The starting design was a nanobody modelled against a DUF5983 family protein from Pantoea, with its CDR1 and CDR3 loops resting on a largely helical surface. Every structure and binding outcome described here was predicted by computation, and none was measured.

Target sequence: MVCSTSCVTRKDGDILTAIAGELKESQGTLWVIDLDYGWMVRPDLLEAPYYEMRCAGLSESTLRLMTEGVREFGVESVIFDRDGCVPDDWPVYDW

Starting nanobody: QVQLQESGGGLVMTGGSLRLSCAVSGRSPLVNTVAWFRQAPGKEREFVSGMNFILKTIYSADSVKDRFTISRDKTKNTVYLQMNSLKPEDTAVYYCAARIPYSDDPLYDPSDYDYWGQGTQVTVSS

Structure prediction before any mutation:
């Protein structure tokens, strides 16, 4: 599933970037990858995706987007892309 | 699960130095913060120094901030406490602790931490 980076808050974006760097440097499971133009998130790589994403500090709206993407569409990943679409009835944040 | 293993404790003279190590193992969940605590005989466990891995911030108790330095080797997933100018009042069991939930603020209470090592004894003699 591909969504616009404007679907997440600036704080969520900063957290995603920090998580991606931490996982890469500590050789952790790469469930967030920094794409320079956005992020790829793989909740399917986590044992307890909702708990772990919430603990990582992601906002409730971002958690809902990822869990609804997995549940509704059966996707393994969510890609936030600068040029991505905004889902219907989803908030748009200024960066 | 996250597991913590301390090492580097021992006996040292006043004015001496020690470096404690905390090996952090387990790949999930992602650790937000690692901190050092200490407990002297007859006292409550007290905060020494902490590092937030996501915010990349370091914070230390006022009593040690000019003598103790917290650092990390990310490739070994190991957190260090460099203790310089040691005093007899630094004698304690030193514990490494890890917190999983994100926080914007420094966390000084043992109850804020989810995982604990077994502790390493530091004894500073006169």
């Amino acid at each position: 599933m591909v969504c616009s980076t404007s679907c997440v808050t600036r704080k969520d974006g900063d957290i995603l970037t920090a998580i991606a760097g931490e996982l890469k440097e500590s050789q952790g499971t790469l469930w967030v990858i920094d794409l320079d133009y956005g992020w790829m998130v793989r909740p399917d790589l986590l044992e307890a995706p909702y708990y772990e994403m919430r603990c990582a500090g992601l906002s409730e709206s971002t958690l809902r987007l990822m869990t609804e993407g997995v549940r509704e569409f059966g996707v393994e990943s969510v890609i936030f892309d600068r040029d991505g679409c905004v889902p219907d009835d989803w908030p748009v944040y200024d960066w | 699960q996250v597991q913590l293993q301390e090492s580097g404790g021992g006996l040292v003279m006043t004015g001496g130095s020690l470096r404690l190590s905390c090996a952090v193992s387990g790949r999930s969940p992602l650790v937000n913060t690692v901190a050092w605590f200490r407990q002297a005989p007859g006292k409550e466990r007290e905060f020494v120094s902490g590092m937030n891995f996501i915010l990349k911030t370091i914070y230390s108790a006022d009593s040690v901030k000019d003598r103790f330095t917290i650092s990390r080797d990310k490739t070994k997933n190991t957190v260090y406490l460099q203790m310089n100018s040691l005093k007899p009042e630094d004698t304690a069991v030193y514990y490494c602790a890890a917190r999983i939930p994100y926080s914007d603020d420094p966390l000084y209470d043992p109850s804020d931490y989810d995982y604990w090592g077994q502790g390493t004894q530091v004894t500073v003699s006169s």

Residues are numbered sequentially along each chain, not by an antibody scheme. In the binder's CDR1, Ser28 hydrogen-bonded to target Glu52, Pro29 lay against that glutamate, and Leu30 met target Ile19. Framework residues Arg72 and Lys74 formed salt bridges with target Glu22 and Glu25, respectively. In CDR3, Ile100 rested on target Cys55, Tyr102 lay among target Lys11, Ile15, Ala56 and Gly57, and Asp104 paired with that lysine.

The first design combined Arg27→Asp in CDR1 with Tyr102→Asn in CDR3. Arg27 had only grazed target Gln27 and Thr29, whereas Tyr102, besides its packing, had made a backbone-to-backbone hydrogen bond with target Cys55. After these mutations, the binder was predicted to hold the target far more loosely than the starting design, which remained the running best. No reliable pose emerged. Losing the aromatic ring was a plausible cause, although the charge reversal could also have contributed.

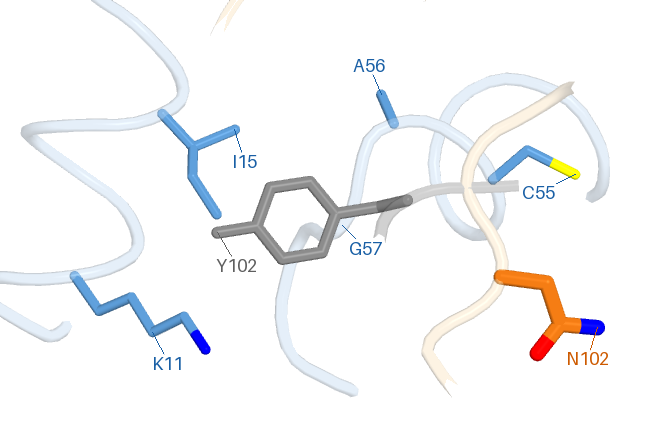
Tyr102→Asn is laid onto the earlier pose, with the old side chain gray, the new one orange, and target Lys11, Ile15, Cys55, Ala56 and Gly57 blue. Dashes in these pictures mark polar contacts in a single prediction; a bond that most other predictions lack is treated as absent in the text.

Asp104→Gly removed the CDR3 carboxylate that had paired with target Lys11. The prediction was that this mutation would compromise binding. Glycine made no lasting contact with the target, and a new salt bridge between binder Lys56 and target Glu22 did not compensate. The cost probably came from the missing charge pair or a more flexible loop.

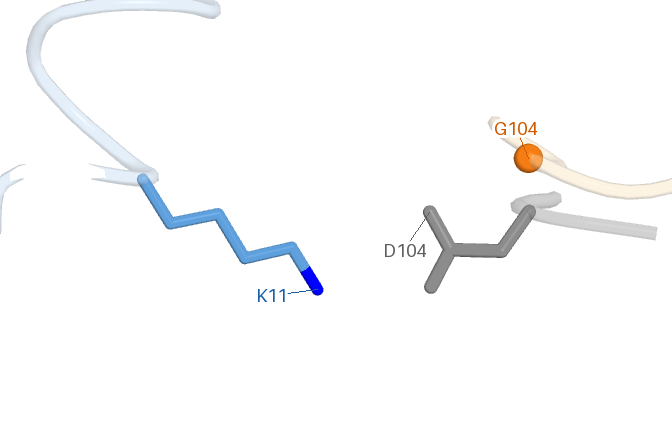
Asp104→Gly is shown beside target Lys11.

Arg27→Glu and Leu30→Glu placed acids in CDR1, where the arginine had brushed target Gln27 and Thr29 and the leucine had leaned on target Ile19. Predicted affinity was greatly diminished versus the running best, and the binder could not be placed with confidence. Glutamate is a poor partner for isoleucine, and nearby target Glu22 and Glu52 may have repelled the added charges, but the effects of the two mutations could not be separated.

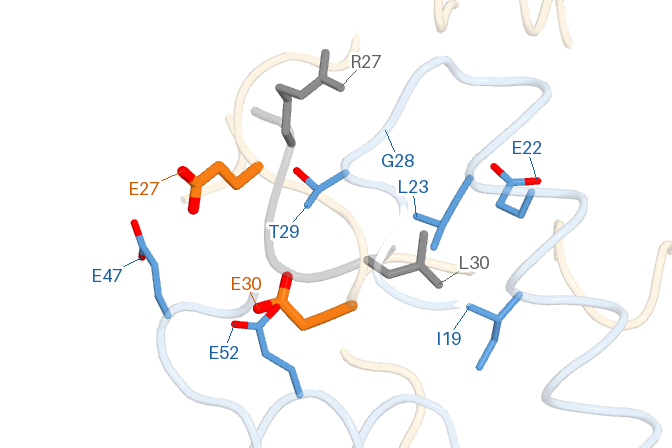
Leu30→Glu and Arg27→Glu are laid onto the earlier pose near target Ile19, Glu22, Leu23, Thr29 and Glu52.

The next design paired Arg27→Tyr, at the fringe of target Gln27 and Thr29, with Asp104→Glu, which lengthened the acid facing target Lys11. With both in place, the modelled binder held on more loosely than the running best. Tyr27 found no steady partner. Glu104 kept the salt bridge, but binder Tyr102 lost its contact with Lys11. The longer acid may have drawn the lysine away from the ring, though removing Arg27 could also have mattered.

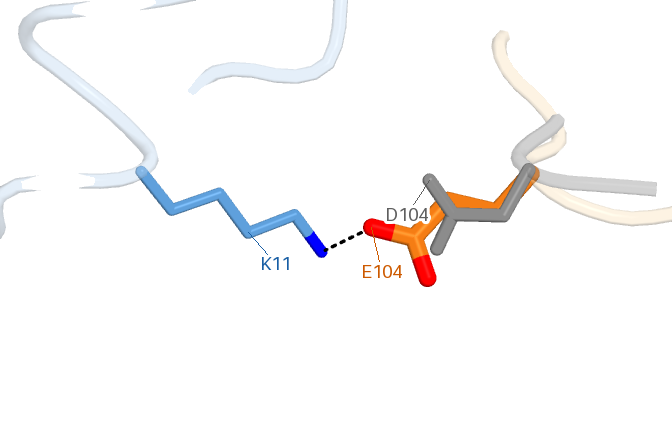
Asp104→Glu is shown with target Lys11.

Pro29→Arg replaced the CDR1 proline that had lain against target Glu52. Binding would probably be severely compromised by this change, according to the prediction. Although arginine might seem a natural partner for glutamate, no dependable binding arrangement was found. Proline restricts the backbone and takes up little room, so a long, flexible replacement may have disturbed the loop's shape or fit.

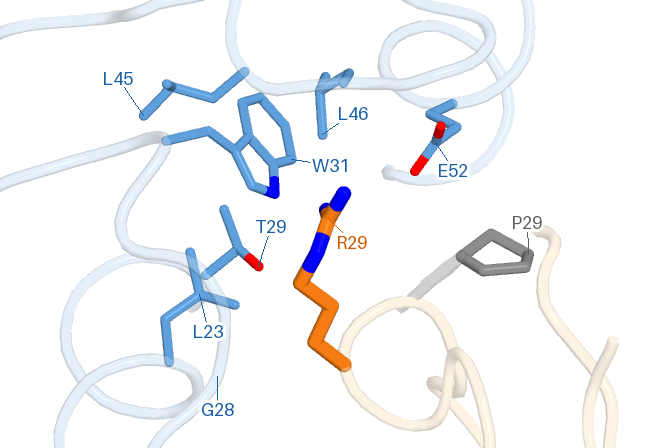
Pro29→Arg is superimposed on the earlier pose among target residues including Leu23, Thr29, Trp31 and Glu52.

Tyr102→Phe removed only the hydroxyl from the CDR3 residue lying against target Lys11, Ile15, Ala56 and Gly57. Computed affinity fell below that of the running best. Phenylalanine preserved the backbone hydrogen bond to target Cys55 and most of the packing, but no longer reached Lys11. This suggested that the polar tip of tyrosine helped to engage the lysine.

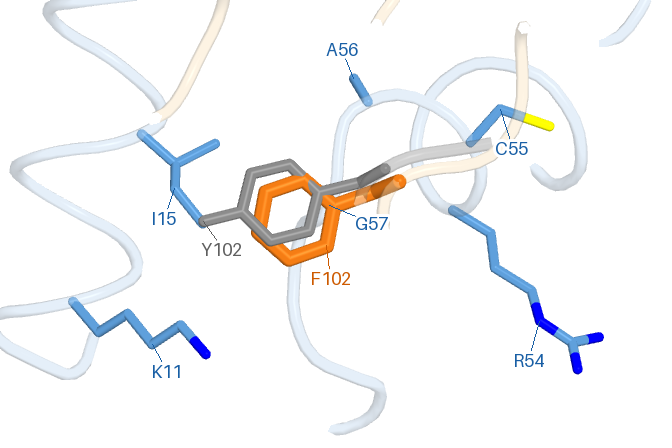
Tyr102→Phe is shown with target Lys11, Ile15 and Arg54 through Gly57.

Ile100→Lys put a positive charge in CDR3 where isoleucine had rested on target Cys55. After this mutation, the binder was expected to grip more loosely than the running best. Lysine kept that contact and formed a salt bridge with target Glu52, while binder Asn32, Ile54 and Pro101 also gained contacts. However, binder Pro29, Leu30 and Tyr102 came away from target Glu52, Ile19 and Ile15, respectively. The new charge pair seemed to have shifted the binder at the expense of more valuable packing.

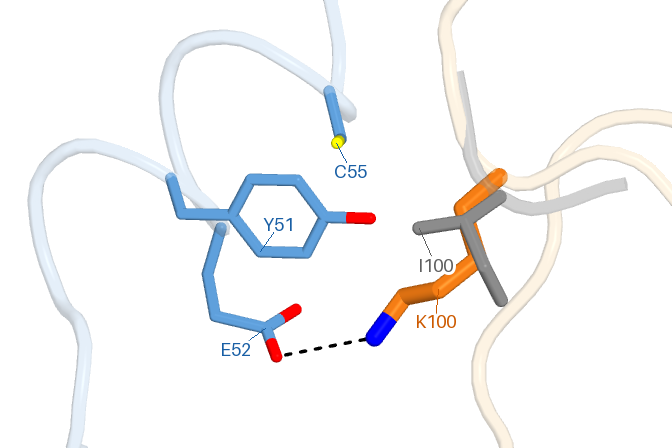
Ile100→Lys is shown with target Tyr51, Glu52 and Cys55.

Arg27→Lys conserved the charge next to target Gln27 and Thr29, while the accompanying Tyr102→Ile replaced the ring spanning target Lys11, Ile15, Ala56 and Gly57. Together they were predicted to compromise binding badly, and the binder's position on the target became uncertain. A branched aliphatic side chain may have been unable to stand in for a flat ring, although that mutation was not tested alone.

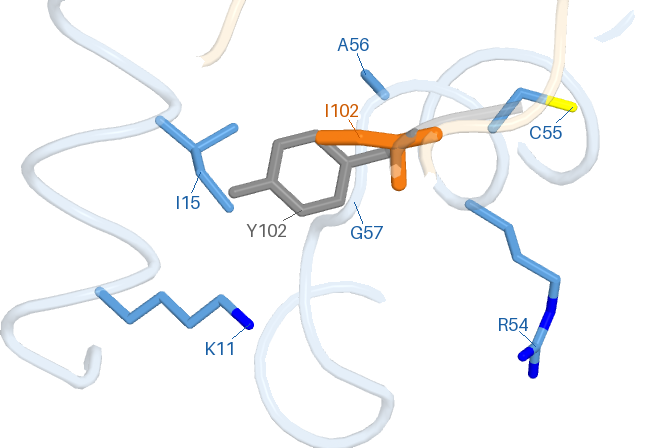
Tyr102→Ile is shown with target Lys11, Ile15 and Arg54 through Gly57.

Pro29→Tyr introduced an aromatic side chain where the CDR1 proline had met target Glu52. Predicted affinity was diminished versus the running best. With no trustworthy pose, contacts could not explain the result, but as with arginine, extra bulk or the loss of proline's rigidity was a reasonable guess.

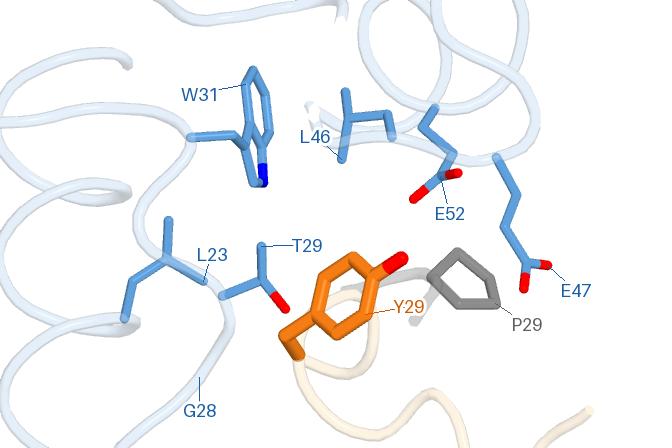
Pro29→Tyr is laid onto the earlier pose near target Leu23, Thr29, Trp31, Glu47 and Glu52.

Leu30→Phe enlarged the CDR1 residue leaning on target Ile19, and Asp104→Asn neutralized the CDR3 partner of target Lys11. After both mutations, the modelled binder held on far more loosely than the running best and settled into no clear position. An amide cannot form a salt bridge, and the ring may have fitted poorly beside Ile19. Either could have been responsible.

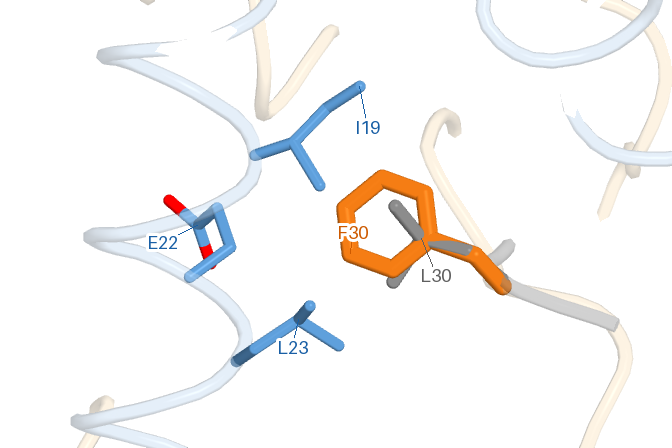
Leu30→Phe is shown with target Ile19, Glu22 and Leu23.

Asp104→Trp exchanged the small acid paired with target Lys11 for a large aromatic side chain. The computation indicated that binding would be severely compromised, and it gave no convincing arrangement of the complex. Because glycine had also removed the charge at a smaller cost, the bulk of tryptophan probably added a penalty of its own.

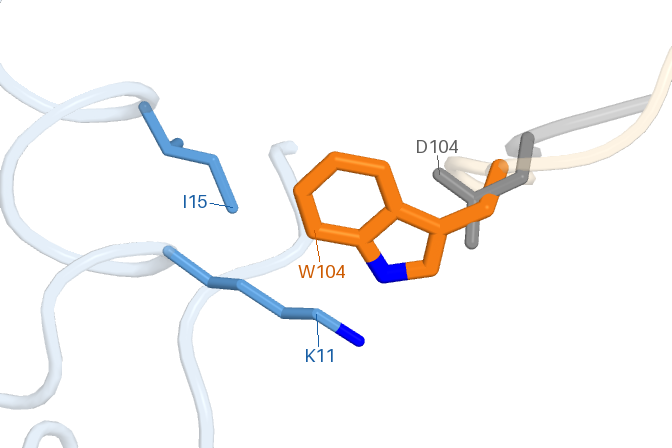
Asp104→Trp is shown with target Lys11 and Ile15.

Leu30→Ile in CDR1 came together with Pro101→Trp in CDR3. The leucine had lain on target Ile19, and the proline had scarcely reached target Cys55. Predicted affinity improved, and this design became the running best, with both mutations carried forward. Ile30 touched target Leu23 and Trp31 as well as Ile19. Trp101 spread across target Tyr51, Arg54 and Cys55, and binder Ile100 also met Tyr51. Burying more nonpolar surface was the likely benefit, though neither mutation could be credited separately.

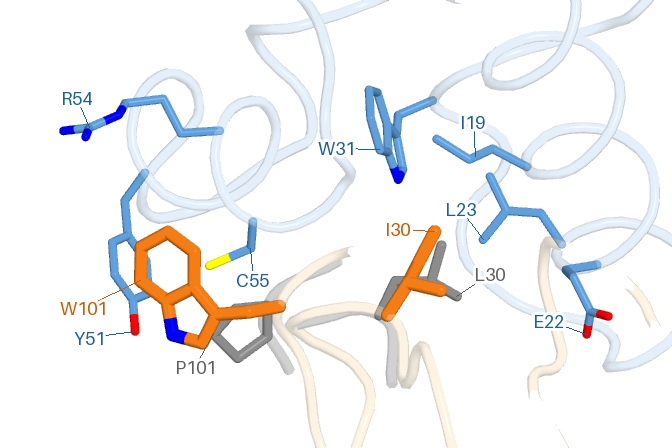
Leu30→Ile and Pro101→Trp are shown with target Ile19, Glu22, Leu23, Trp31, Tyr51, Arg54 and Cys55.

On this new background, Tyr102→Pro and Asp104→Asn altered both CDR3 residues that had engaged target Lys11, the tyrosine also covering target Ile15, Ala56 and Gly57. The binder was then predicted to hold on far more loosely than the running best, and its placement was unreliable. Proline has neither an aromatic ring nor a backbone amide hydrogen, so it may have cost both the packing and the hydrogen bond to target Cys55. Asparagine's lack of charge could have added to the loss.

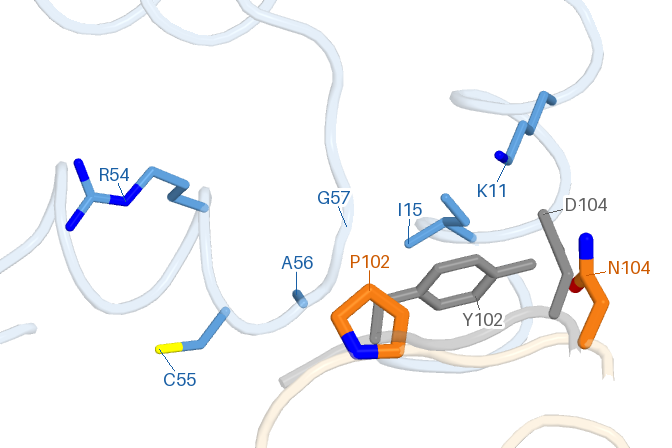
Tyr102→Pro and Asp104→Asn are shown with target Lys11, Ile15 and Arg54 through Gly57.

Ile54→Phe enlarged a CDR2 residue that had only skimmed target Ala18 and Glu22. The prediction was that binding would improve, and the mutation was kept in the new running best. Phenylalanine settled against target Ala18, Ile19 and Ala56, and neighbouring binder Phe53 came to rest on target Glu22. Binder Pro29 and Ile100 drew back from target Glu52 and Tyr51, respectively. The small alanines probably left a nonpolar hollow that the ring filled better than isoleucine had.

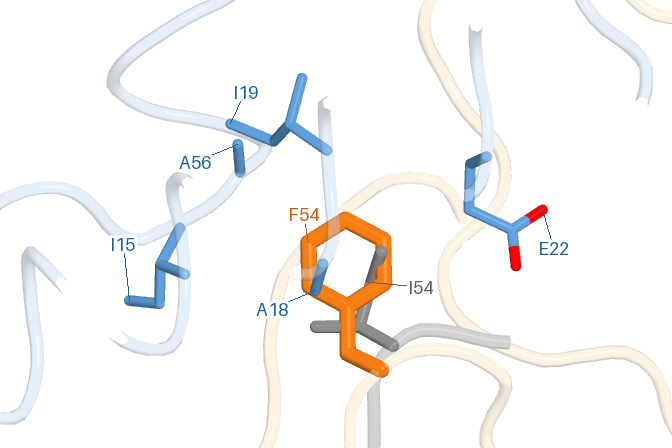
Ile54→Phe is shown with target Ile15, Ala18, Ile19, Glu22 and Ala56.

Phe54→Leu put an aliphatic side chain in place of the ring lying on target Ala18, Ile19 and Ala56. Computed affinity was diminished versus the running best. Leucine touched target Ala18 and Glu22 but no longer Ile19 or Ala56, and binder Ile30 lost a contact with Glu22. Added contacts from binder Pro29 and Lys74 did not make up the difference. Since both isoleucine and leucine fell short, this site seemed to need the size or shape of the ring as well as its hydrophobicity.

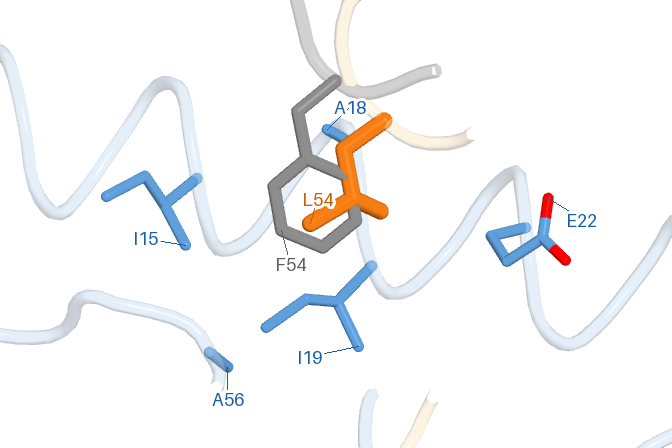
Phe54→Leu is shown with target Ile15, Ala18, Ile19, Glu22 and Ala56.

Pro29→Asn placed a small polar residue where proline by now only grazed target Tyr51 and Glu52. After this mutation, the binder's predicted hold was looser than that of the running best. Asparagine hydrogen-bonded to Glu52, but binder Ser28 lost its own bond to that residue. One hydrogen bond had apparently been traded for another, while the loop gave up the restraint of proline.

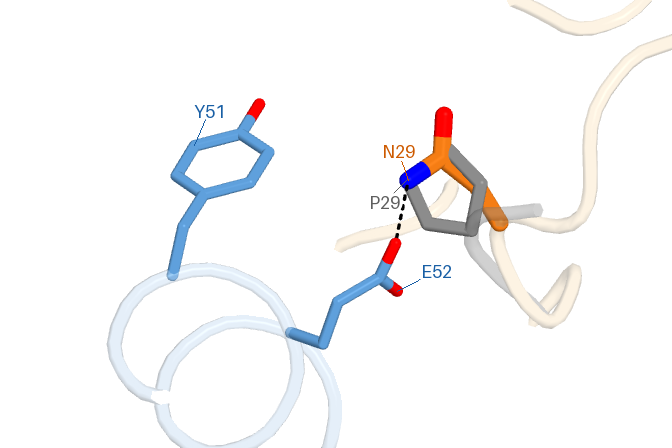
Pro29→Asn is shown with target Tyr51 and Glu52.

Arg27→Phe was next combined with Phe54→Leu. The arginine had brushed target Thr29, and Phe54 had covered target Ala18, Ile19 and Ala56. The model indicated that binding would be greatly compromised. Phe27 made no lasting contact, and Leu54 again reached only target Ala18 and Glu22. Binder Ile30 and Phe53 both left Glu22, although binder Lys74 formed salt bridges with it and with target Glu25. The drop was larger than with Phe54→Leu alone, which suggested that position 27 mattered more than its light contact implied.

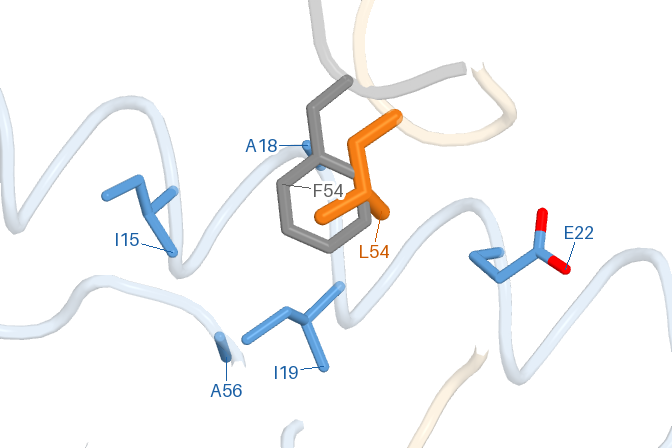
Phe54→Leu, from the double mutant, is shown with target Ile15, Ala18, Ile19, Glu22 and Ala56.

Ile100→Tyr added another aromatic residue to CDR3, at the position resting on target Cys55. Predicted affinity fell far below that of the running best. Tyrosine kept the Cys55 contact and both packed against and hydrogen-bonded to target Tyr51, while binder Tyr102 lost target Ile15. The same loss had accompanied lysine at this position, so longer side chains may have displaced the loop, though the contacts did not fully explain so large a drop.

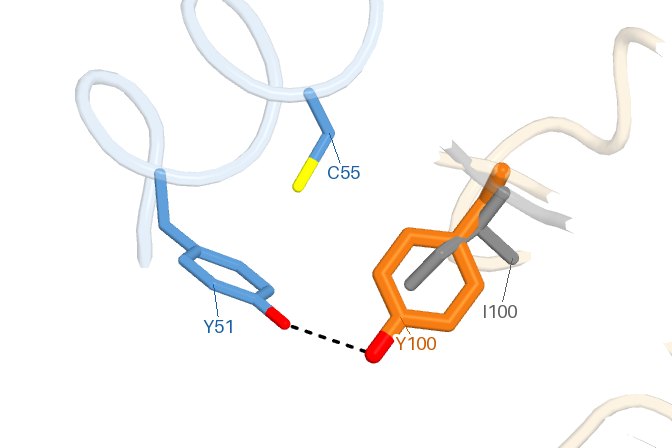
Ile100→Tyr is shown with target Tyr51 and Cys55.

Gly26→Ser changed a CDR1 residue with no regular target partner, while Phe53→Val shrank the CDR2 residue lying on target Glu22. With both mutations, the binder was expected to hold on more loosely than the running best. Ser26 likewise found no partner, and Val53 still touched Glu22. Binder Pro29 gained contacts with target Tyr51 and Cys55, but Ile30 parted from target Trp31. CDR1 had probably shifted, and either mutation could have caused that.

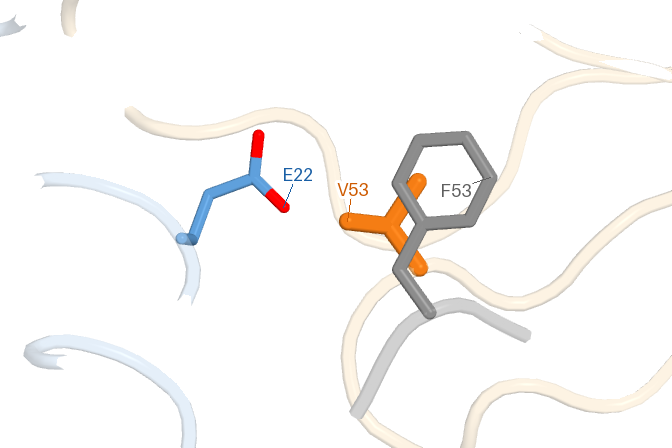
Phe53→Val is shown with target Glu22.

The best design overall carried Leu30→Ile, Ile54→Phe and Pro101→Trp. It was predicted to bind far better than the starting nanobody, with moderate confidence in the modelled interface.

Final nanobody: QVQLQESGGGLVMTGGSLRLSCAVSGRSPIVNTVAWFRQAPGKEREFVSGMNFFLKTIYSADSVKDRFTISRDKTKNTVYLQMNSLKPEDTAVYYCAARIWYSDDPLYDPSDYDYWGQGTQVTVSS

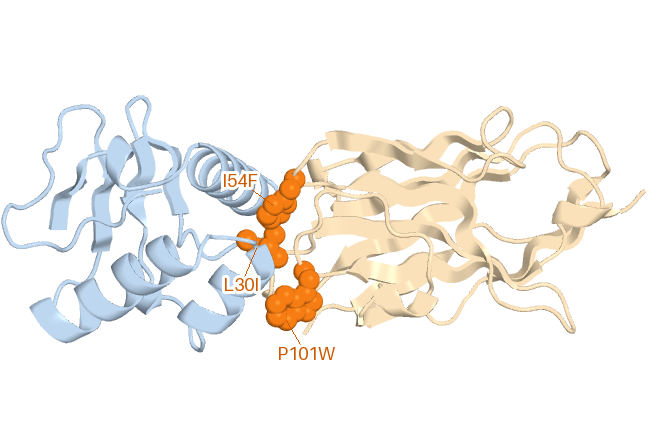
The final complex is shown with the target pale blue, the binder pale orange, and the side chains that differ from the start as orange spheres.

For this target, the predictions favored well-fitted nonpolar packing from all three binder loops. The preferred residues were isoleucine at position 30 against target Ile19, Leu23 and Trp31, phenylalanine at 54 over target Ala18, Ile19 and Ala56, and tryptophan at 101 across target Tyr51, Arg54 and Cys55, although the mutations at 30 and 101 were only tested together. Both added rings went where the original residue had scarcely reached the target. The predictions also favored keeping binder Tyr102, with its ring, hydroxyl and backbone bond to target Cys55, and the short acid Asp104 opposite target Lys11. Around these, binder Ser28 bonded to target Glu52, binder Phe53 and Arg72 engaged target Glu22, and binder Lys74 lay against target Glu25.

The changes to avoid, by the same predictions, were replacing binder Pro29, Tyr102 or Asp104, lengthening Ile100, shrinking Phe54 and adding acids to CDR1. Arg27 was never mutated alone, but every design that changed it fared worse. A new salt bridge or hydrogen bond never improved predicted binding when it came at the expense of an existing contact.